User: One residue seems to define this site: a methionine near the target's C-terminal end, which the starting binder covers from two of its helices. What else is there to hold on to around it? These are the two chains, each numbered from its first residue.

Target, a YlxR domain-containing protein from Actinomycetes (possibly one domain of it): MVPVRTCIGSRRRASRSSLLRVVALSDGRVVADPKAVMPGRGAWLTPTVDAYDLAVKRRAFRRALRLDRDPDTSAVLDHIVGLPETTTERPDMTEQAERLMDN

Starting binder, a 78-residue minibinder: NREERLERIIQIIRRFIPKFESPIIRRYIRRQIRLLREAEGEDARRRRRRILRRIFKLFRYDERKNGQGLAFLEALNQ

The two are predicted to dock like this:
């Protein structure tokens, strides 16, 4: 049986391997734990901007990680936007911008 | 030159920041612009490229939600 977890942003269930673990640090930040090896309470998030934005709007990081205030989640967003594109056939605006910078 | 081109790109990015619905994403982009301007030394070109990639991925996300990605791309190509 494959382990399944619920994304805190979208509330959809998915295999654990398709989700990003996130962990709260003692200094009030939430960070990405892509290898799922960091100690402490974790939560699971689909690694997309859509799911991240939903999690922020729903205050899901605070709730799932049992924090007393909304944490700084910017490190999670930074990780997500650094991932390679795996989806659509539309032109990649990132490549367009890099061409402009190099030219 | 590169500095003039970079400043032009920054001004275009700034024009579109207010159209993002999420205040957290707007704040993240503003922080990335500060990092973009602060990049110096032998790794500056690589760091700027990484920062711009992150910003532009957020415009791609917003394109699906609000449709502004095309207008942003058109502004870059002028």
């Amino acid at each position: 049986m494959v382990p399944v977890r619920t994304c805190i942003g979208s509330r959809r269930r998915a295999s654990r391997s398709s989700l990003l673990r996130v962990v709260a640090l003692s200094d009030g930040r939430v960070v990405a734990d892509p290898k799922a090896v960091m100690p402490g309470r974790g939560a699971w998030l689909t690694p997309t901007v859509d799911a991240y934005d939903l999690a922020v709007k729903r205050r899901a990081f605070r709730r799932a990680l049992r924090l007393d205030r909304d944490p700084d989640t910017s490190a999670v967003l930074d990780h997500i936007v650094g991932l390679p594109e795996t989806t659509t056939e539309r032109p990649d605006m990132t490549e367009q911008a890099e061409r402009l910078m190099d030219n | 030159n590169r500095e003039e081109r970079l400043e032009r790109i920054i001004q275009i990015i700034r024009r579109f920041i207010p159209k993002f619905e999420s205040p957290i994403i707007r704040r993240y982009i503003r922080r990335q612009i500060r990092l973009l301007r602060e990049a110096e030394g032998e790794d500056a070109r690589r760091r700027r490229r990484r920062i711009l990639r992150r910003i532009f991925k957020l415009f791609r996300y917003d394109e699906r939600k609000n449709g502004q990605g095309l207008a942003f791309l058109e502004a870059l190509n002028q």

Reply: That methionine is the target's M101, and the binder's L6, I9 and L52 all rest on it. Nearby, F56 of the binder covers the target's M93, T94 and A97, while L58 sits on V49 and V81. Around these greasy patches lie acidic residues: D50, D78, E98 and D102 on the target each pair with a basic binder side chain. The structures and the binding effects described here are all computer predictions; nothing has been measured.

User: Start with helix 3 of the binder. What does F to Y at position 56 do?

Reply: It is predicted to be harmless, with computed binding staying level, so the parent sequence stays as it is. F56 lies against the target's M93, T94 and A97. Y56 keeps M93 and T94 but loses A97. The likely reason is that tyrosine is still a large aromatic ring, able to cover most of the same surface.

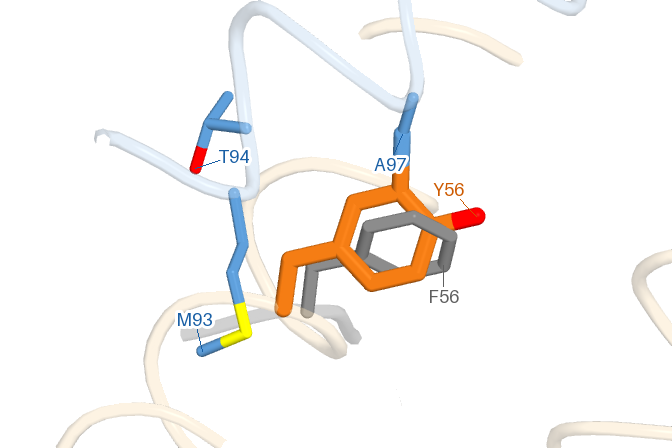
F to Y at position 56, with the old side chain in gray, the new one in orange and the target's M93, T94 and A97 in blue. In every panel, a dashed line is a polar contact in that particular model; the text counts only contacts that most of the models share.

User: The next candidate carries two substitutions on helix 3: L to Y at position 58 and E to K at position 63.

Reply: Computed binding goes down sharply, and the pair is dropped. In the parent sequence, L58 fills in against the target's V49 and V81, and E63 forms a salt bridge with R90. The variant's predicted pose is too uncertain to read new contacts from. K63 would put a positive charge where a negative one met R90, which may contribute, but the two substitutions can't be separated.

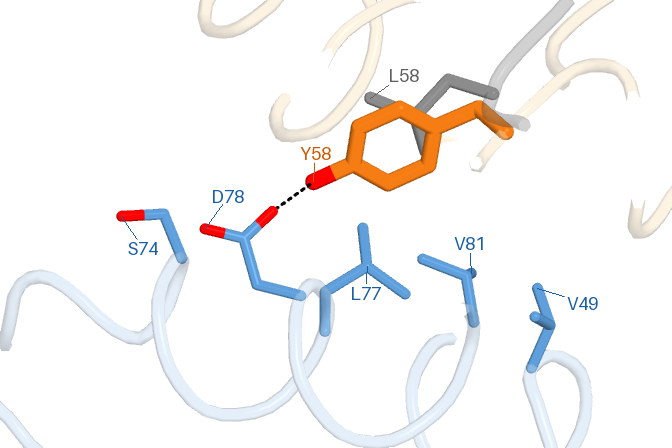
L to Y at position 58, shown with the target's V49, S74, L77, D78 and V81.

User: Now two arginines on helix 3 become leucine: R to L at position 49 and R to L at position 60.

Reply: Together they are predicted to be helpful, and this candidate becomes the parent sequence. R49 had a salt bridge with the target's D102; L49 instead lies against A97, E98 and M101. R60 touched E85 and M93, with polar links to T88 and D92; L60 keeps only M93. A fair inference is that leucine suits the methionines better than a charged side chain does, though the gain belongs to the pair.

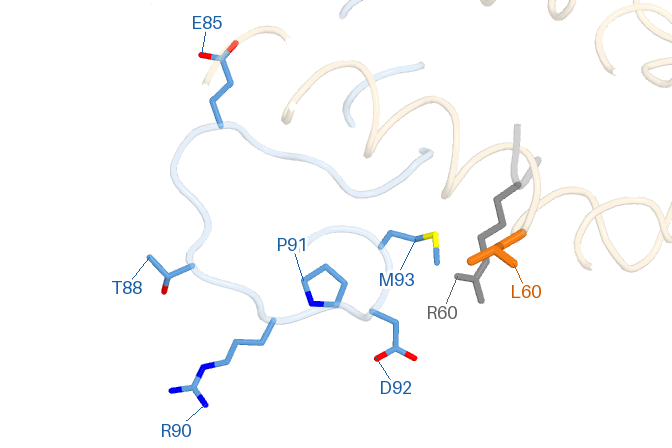
R to L at position 60, shown with the target's E85, T88, R90, P91, D92 and M93.

User: On that new parent sequence, what about I to A at position 9 in helix 1, together with Y to F at position 28 in helix 2?

Reply: Computed binding falls steeply, so neither is kept. I9 makes only light contact with the target's L100 and M101, and A9 still reaches L100. Y28 touches S74 and L77 and hydrogen-bonds to D78; F28 keeps L77 and gains V81, but has no hydroxyl with which to keep that hydrogen bond. Its loss is a plausible cause, yet the smaller side chain at position 9 can't be ruled out.

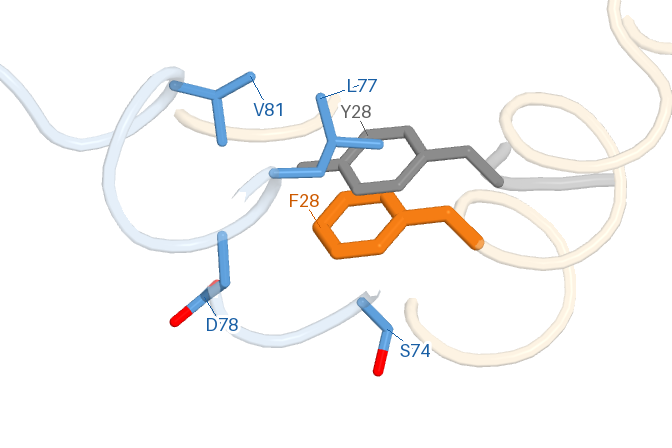
Y to F at position 28, shown with the target's S74, L77, D78 and V81.

User: Position 22 is in the loop between helices 1 and 2. Try S to Y there.

Reply: This one is predicted to be strongly harmful, and the parent sequence stands. S22 is small and hydrogen-bonds to the target's D53. With Y22 the model no longer settles on a reliable pose, so there are no new contacts to compare. Tyrosine's much greater bulk may simply not fit at this spot.

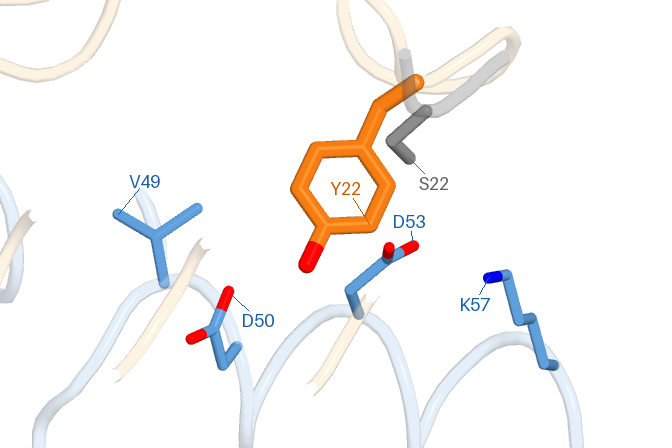
S to Y at position 22, with the variant laid onto the earlier design's pose beside the target's V49, D50, D53 and K57.

User: Back to helix 3, with R to A at position 54 and K to E at position 65.

Reply: Again computed binding drops a long way, and the candidate is set aside. R54 pairs with the target's D78 and also covers V81; A54 keeps only V81. K65 has a salt bridge with D50, whereas E65 brings a negative charge close to that same aspartate. Both changes work against the target's acidic character, which probably explains the fall, but their shares are unknown.

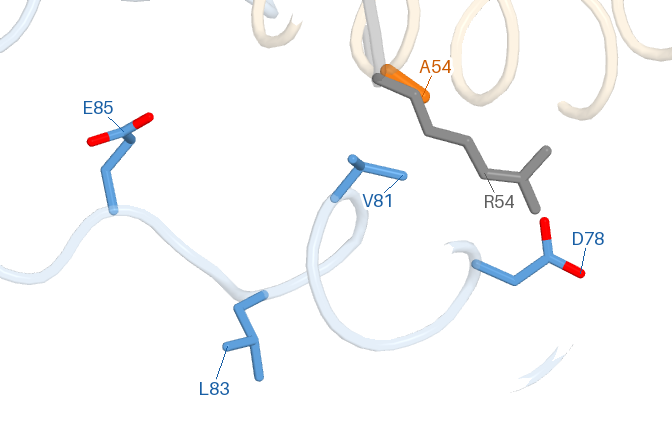
R to A at position 54, shown with the target's D78, V81, L83 and E85.

User: What happens with I to R at position 24, in helix 2, and L to S at position 60, in helix 3?

Reply: Computed binding goes down, clearly though less drastically, and the parent sequence is unchanged. I24 rests on the target's V56 and K57; R24 holds on to V56 and adds a hydrogen bond to T73. L60 covers M93, while S60 makes only faint contact there. Serine is small and polar, a poor match for methionine, so the loss at position 60 is a reasonable suspect, not a proven one.

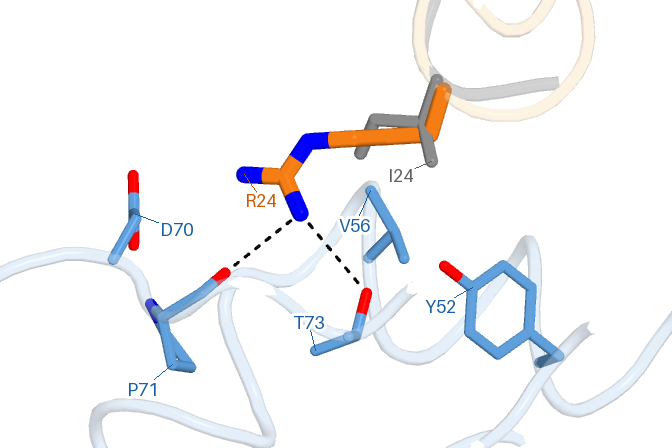
I to R at position 24, with the old binder laid onto the new pose beside the target's Y52, V56, D70, P71 and T73.

User: Next, R to W at position 31 in helix 2 and R to V at position 45 in helix 3.

Reply: The pair is predicted to be very harmful and goes no further. R31 has a salt bridge with the target's D72 and a hydrogen bond to S74; R45 has a salt bridge with D102. Neither W31 nor V45 can carry a positive charge, so both pairings must go. The variant's pose is not dependable enough to show what replaces them, or which change matters more.

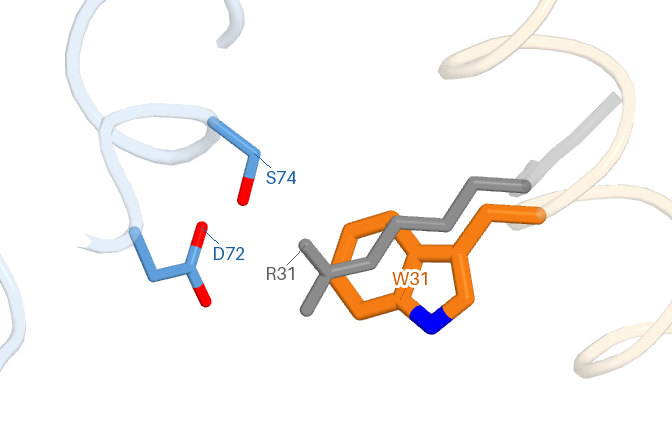
R to W at position 31, with the variant laid onto the earlier design's pose beside the target's D72 and S74.

User: Here position 31 changes differently, R to S, alongside R to T at position 5 in helix 1.

Reply: Computed binding holds steady, so the pair is predicted to be harmless, and the parent sequence is kept. R5 hydrogen-bonds to the backbone of the target's M101 and N103 and lies against N103; T5 keeps only the link to N103's backbone. S31 has no lasting contact with the target. R31's polar contacts therefore look dispensable, at least in this pairing, which turns suspicion in the previous candidate towards the bulk of W31 or the loss of R45.

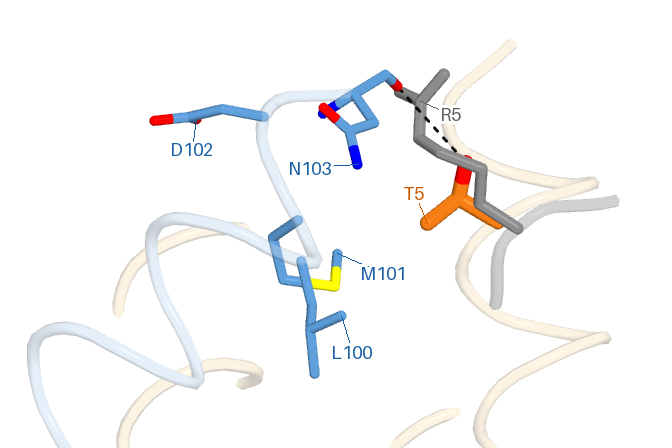
R to T at position 5, shown with the target's L100, M101, D102 and N103.

User: Then a single substitution on helix 3: Y to W at position 61.

Reply: Computed binding goes up, and W61 joins the parent sequence. Y61 rests on the target's V49. W61 does too, and it also covers D50 and hydrogen-bonds to it. Since nothing else is altered, the gain belongs to this substitution. Tryptophan's larger aromatic surface, with an N–H for polar contact, probably suits a place where a valine sits beside an aspartate.

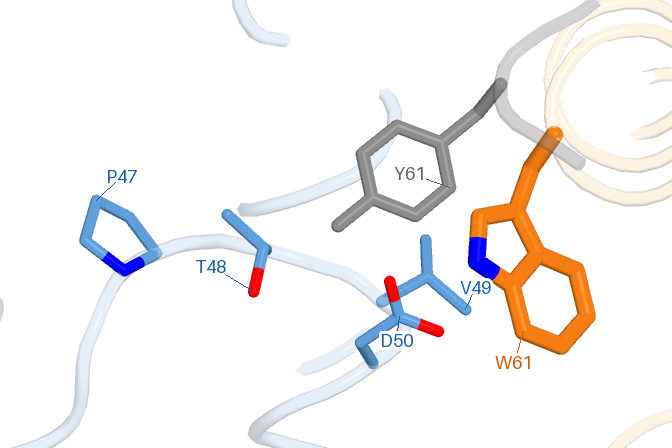
Y to W at position 61, shown with the target's P47, T48, V49 and D50.

User: Returning to position 24 in helix 2, what does I to H do?

Reply: It is predicted to be helpful, and H24 is carried forward. The direct contact hardly changes, since I24 and H24 both rest on the target's V56. Elsewhere, R50 gains a salt bridge with D78 and R53 reaches M93, while S22 loses its hydrogen bond to D53 and K57 its contact with V81. These shifts don't clearly account for the improvement, so the result is firmer than any reason for it.

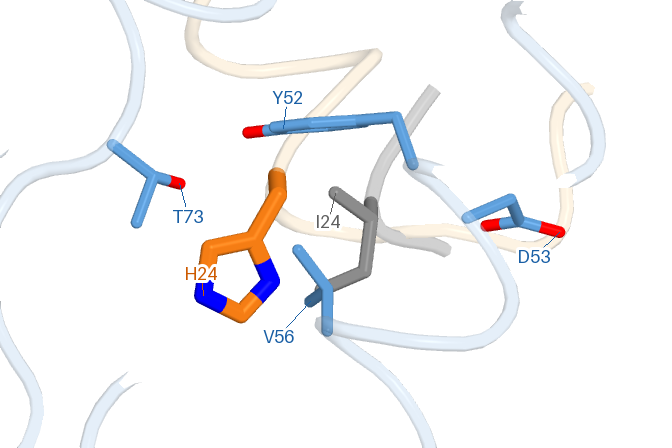
I to H at position 24, shown with the target's Y52, D53, V56 and T73.

User: Two more on helix 3, then: K to N at position 57 and R to E at position 64.

Reply: Computed binding goes down, and the parent sequence stays. The binder's K57 hydrogen-bonds to the backbone of the target's V81 and L83 and lies along E85 and M93. N57 keeps V81's backbone and M93 but loses L83 and E85. Meanwhile R64, a like charge close to the target's R90, becomes E64 and forms a salt bridge with it. That apparently better charge match doesn't rescue the candidate.

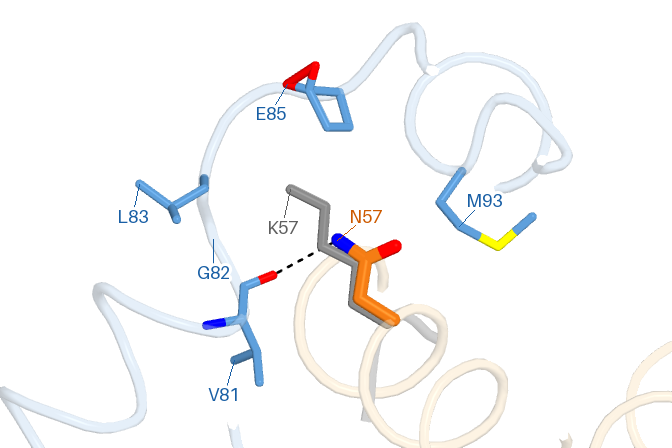
K to N at position 57, in the candidate that also changes position 64, shown with the target's V81, G82, L83, E85 and M93.

User: And K to N at position 57 alone?

Reply: It is predicted to be harmful by itself, so K57 remains. N57 again keeps the hydrogen bond to V81's backbone but loses the one to L83, along with the contacts to E85 and M93. Asparagine is shorter and uncharged, which likely costs it both reach and attraction to E85. This substitution is enough to explain a drop in the previous candidate without blaming E64.

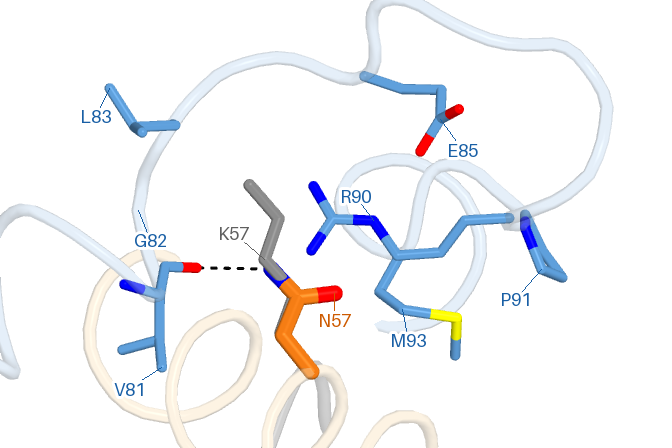
K to N at position 57 as a lone substitution, shown with the target's V81, G82, L83, E85, R90, P91 and M93.

User: At the start of helix 1, what does R to M at position 2 bring?

Reply: Computed binding is about the same, so the parent sequence keeps R2. That arginine has no steady contact with the target, whereas M2 reaches M101. The new greasy contact is sensible chemistry, but M101 is already well covered by other binder residues, which may be why it adds so little.

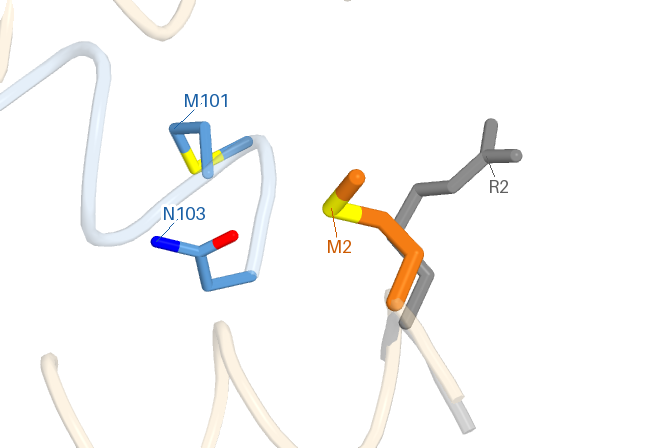
R to M at position 2, shown with the target's M101 and N103.

User: Now F to I at position 20, in the loop after helix 1.

Reply: It is predicted to be harmless, and it isn't carried forward. Neither F20 nor I20 steadily touches the target, which fits the flat result. Some contacts move elsewhere: S22 and H24 both hydrogen-bond to the target's D53, while R50 loses its salt bridge with D78.

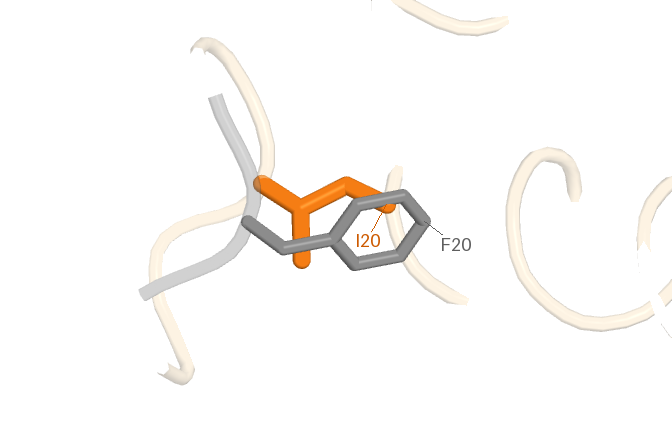
F to I at position 20, where no target residue is close enough to be drawn.

User: What about S to K at position 22, in that same loop?

Reply: Computed binding goes down, and S22 is kept. On paper this looks like a good trade, because S22 makes only slight contact with the target's D53 and K22 forms a salt bridge with it. At the same time W61 loses its contact with D50, and R50 its salt bridge with D78. The second loss also occurs in the harmless F to I candidate, so it is a weak explanation. The contacts leave the drop largely unexplained.

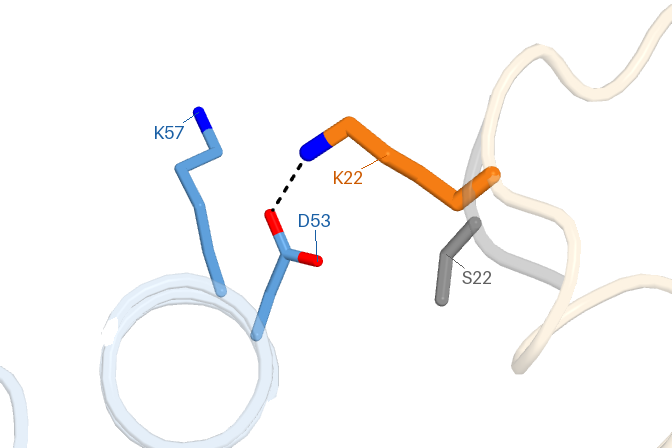
S to K at position 22, shown with the target's D53 and K57.

User: Position 56 again, this time F to L.

Reply: Computed binding barely moves, so F56 stays by default. In the current parent sequence F56 lies against the target's M93, Q96, A97 and L100, and L56 touches the same four. Leucine is smaller and not aromatic, but it is still greasy, which seems to be what this patch asks for.

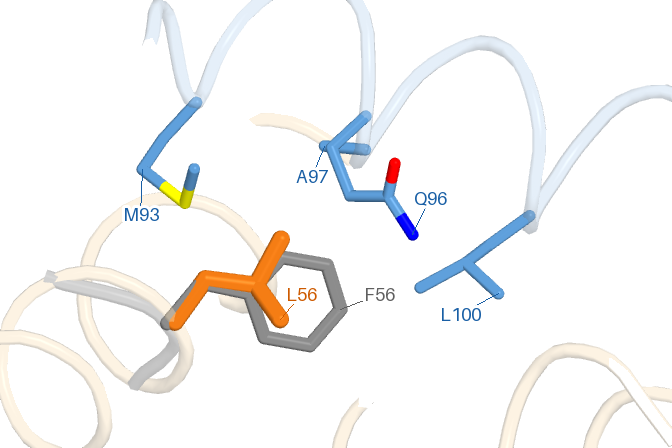
F to L at position 56, shown with the target's M93, Q96, A97 and L100.

User: And R to M at position 2 combined with E to R at position 40, in the loop before helix 3?

Reply: The pair is predicted to be harmless, and the parent sequence is unchanged. M2 reaches the target's M101, as it does alone, again without a gain. Neither E40 nor R40 has a steady contact with the target, so little effect is expected from that position.

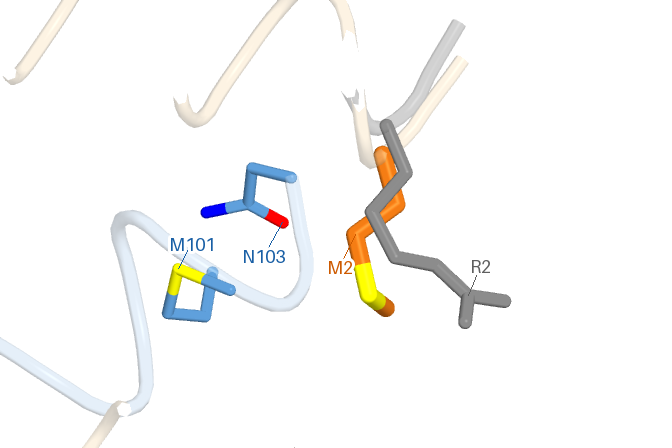
R to M at position 2, in the candidate that also changes position 40, shown with the target's M101 and N103.

User: Which sequence comes out best overall?

Reply: The parent sequence as it now stands, with H24, L49, L60 and W61. Its computed binding is far above that of the starting binder, and its predicted interface is confident. Whether it binds in reality is unknown.

Best design: NREERLERIIQIIRRFIPKFESPHIRRYIRRQIRLLREAEGEDARRRRLRILRRIFKLFLWDERKNGQGLAFLEALNQ

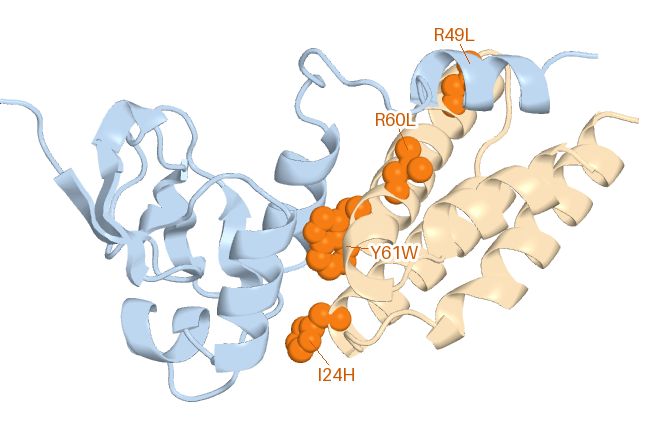
The whole final complex, with the target in pale blue, the binder in pale orange and the side chains that differ from the start as orange spheres.

User: So what does this target want from a binder?

Reply: The predictions favor a greasy core ringed by positive charge. Towards the target's M93, A97, L100 and M101, they favor hydrophobic side chains: leucine at 49 and 60, though those two gains came together, and F, Y or L about equally at 56. At 61, tryptophan does better than tyrosine beside V49 and D50. At 24, histidine improves on isoleucine over V56, for reasons that stay unclear.

Around that core, the target's D50, D53, D78 and D102 favor basic partners such as K65, R54, R50 and R45, although no substitution tests any of these alone. K57 has the clearest case: it reaches the backbone of V81 and L83 as well as E85, and asparagine is a poor substitute. Y28, with its hydrogen bond to D78, also looks worth keeping, with the doubt that it was only changed alongside position 9.

What the predictions advise against is a large or charged side chain at 22, where both tyrosine and lysine do worse than serine. They also caution against negative charge facing D50, and against trusting a single new contact: K22 gains a salt bridge and still loses ground. Positions 2 and 20 matter little here, so effort is better spent on helix 3, which carries most of the interface.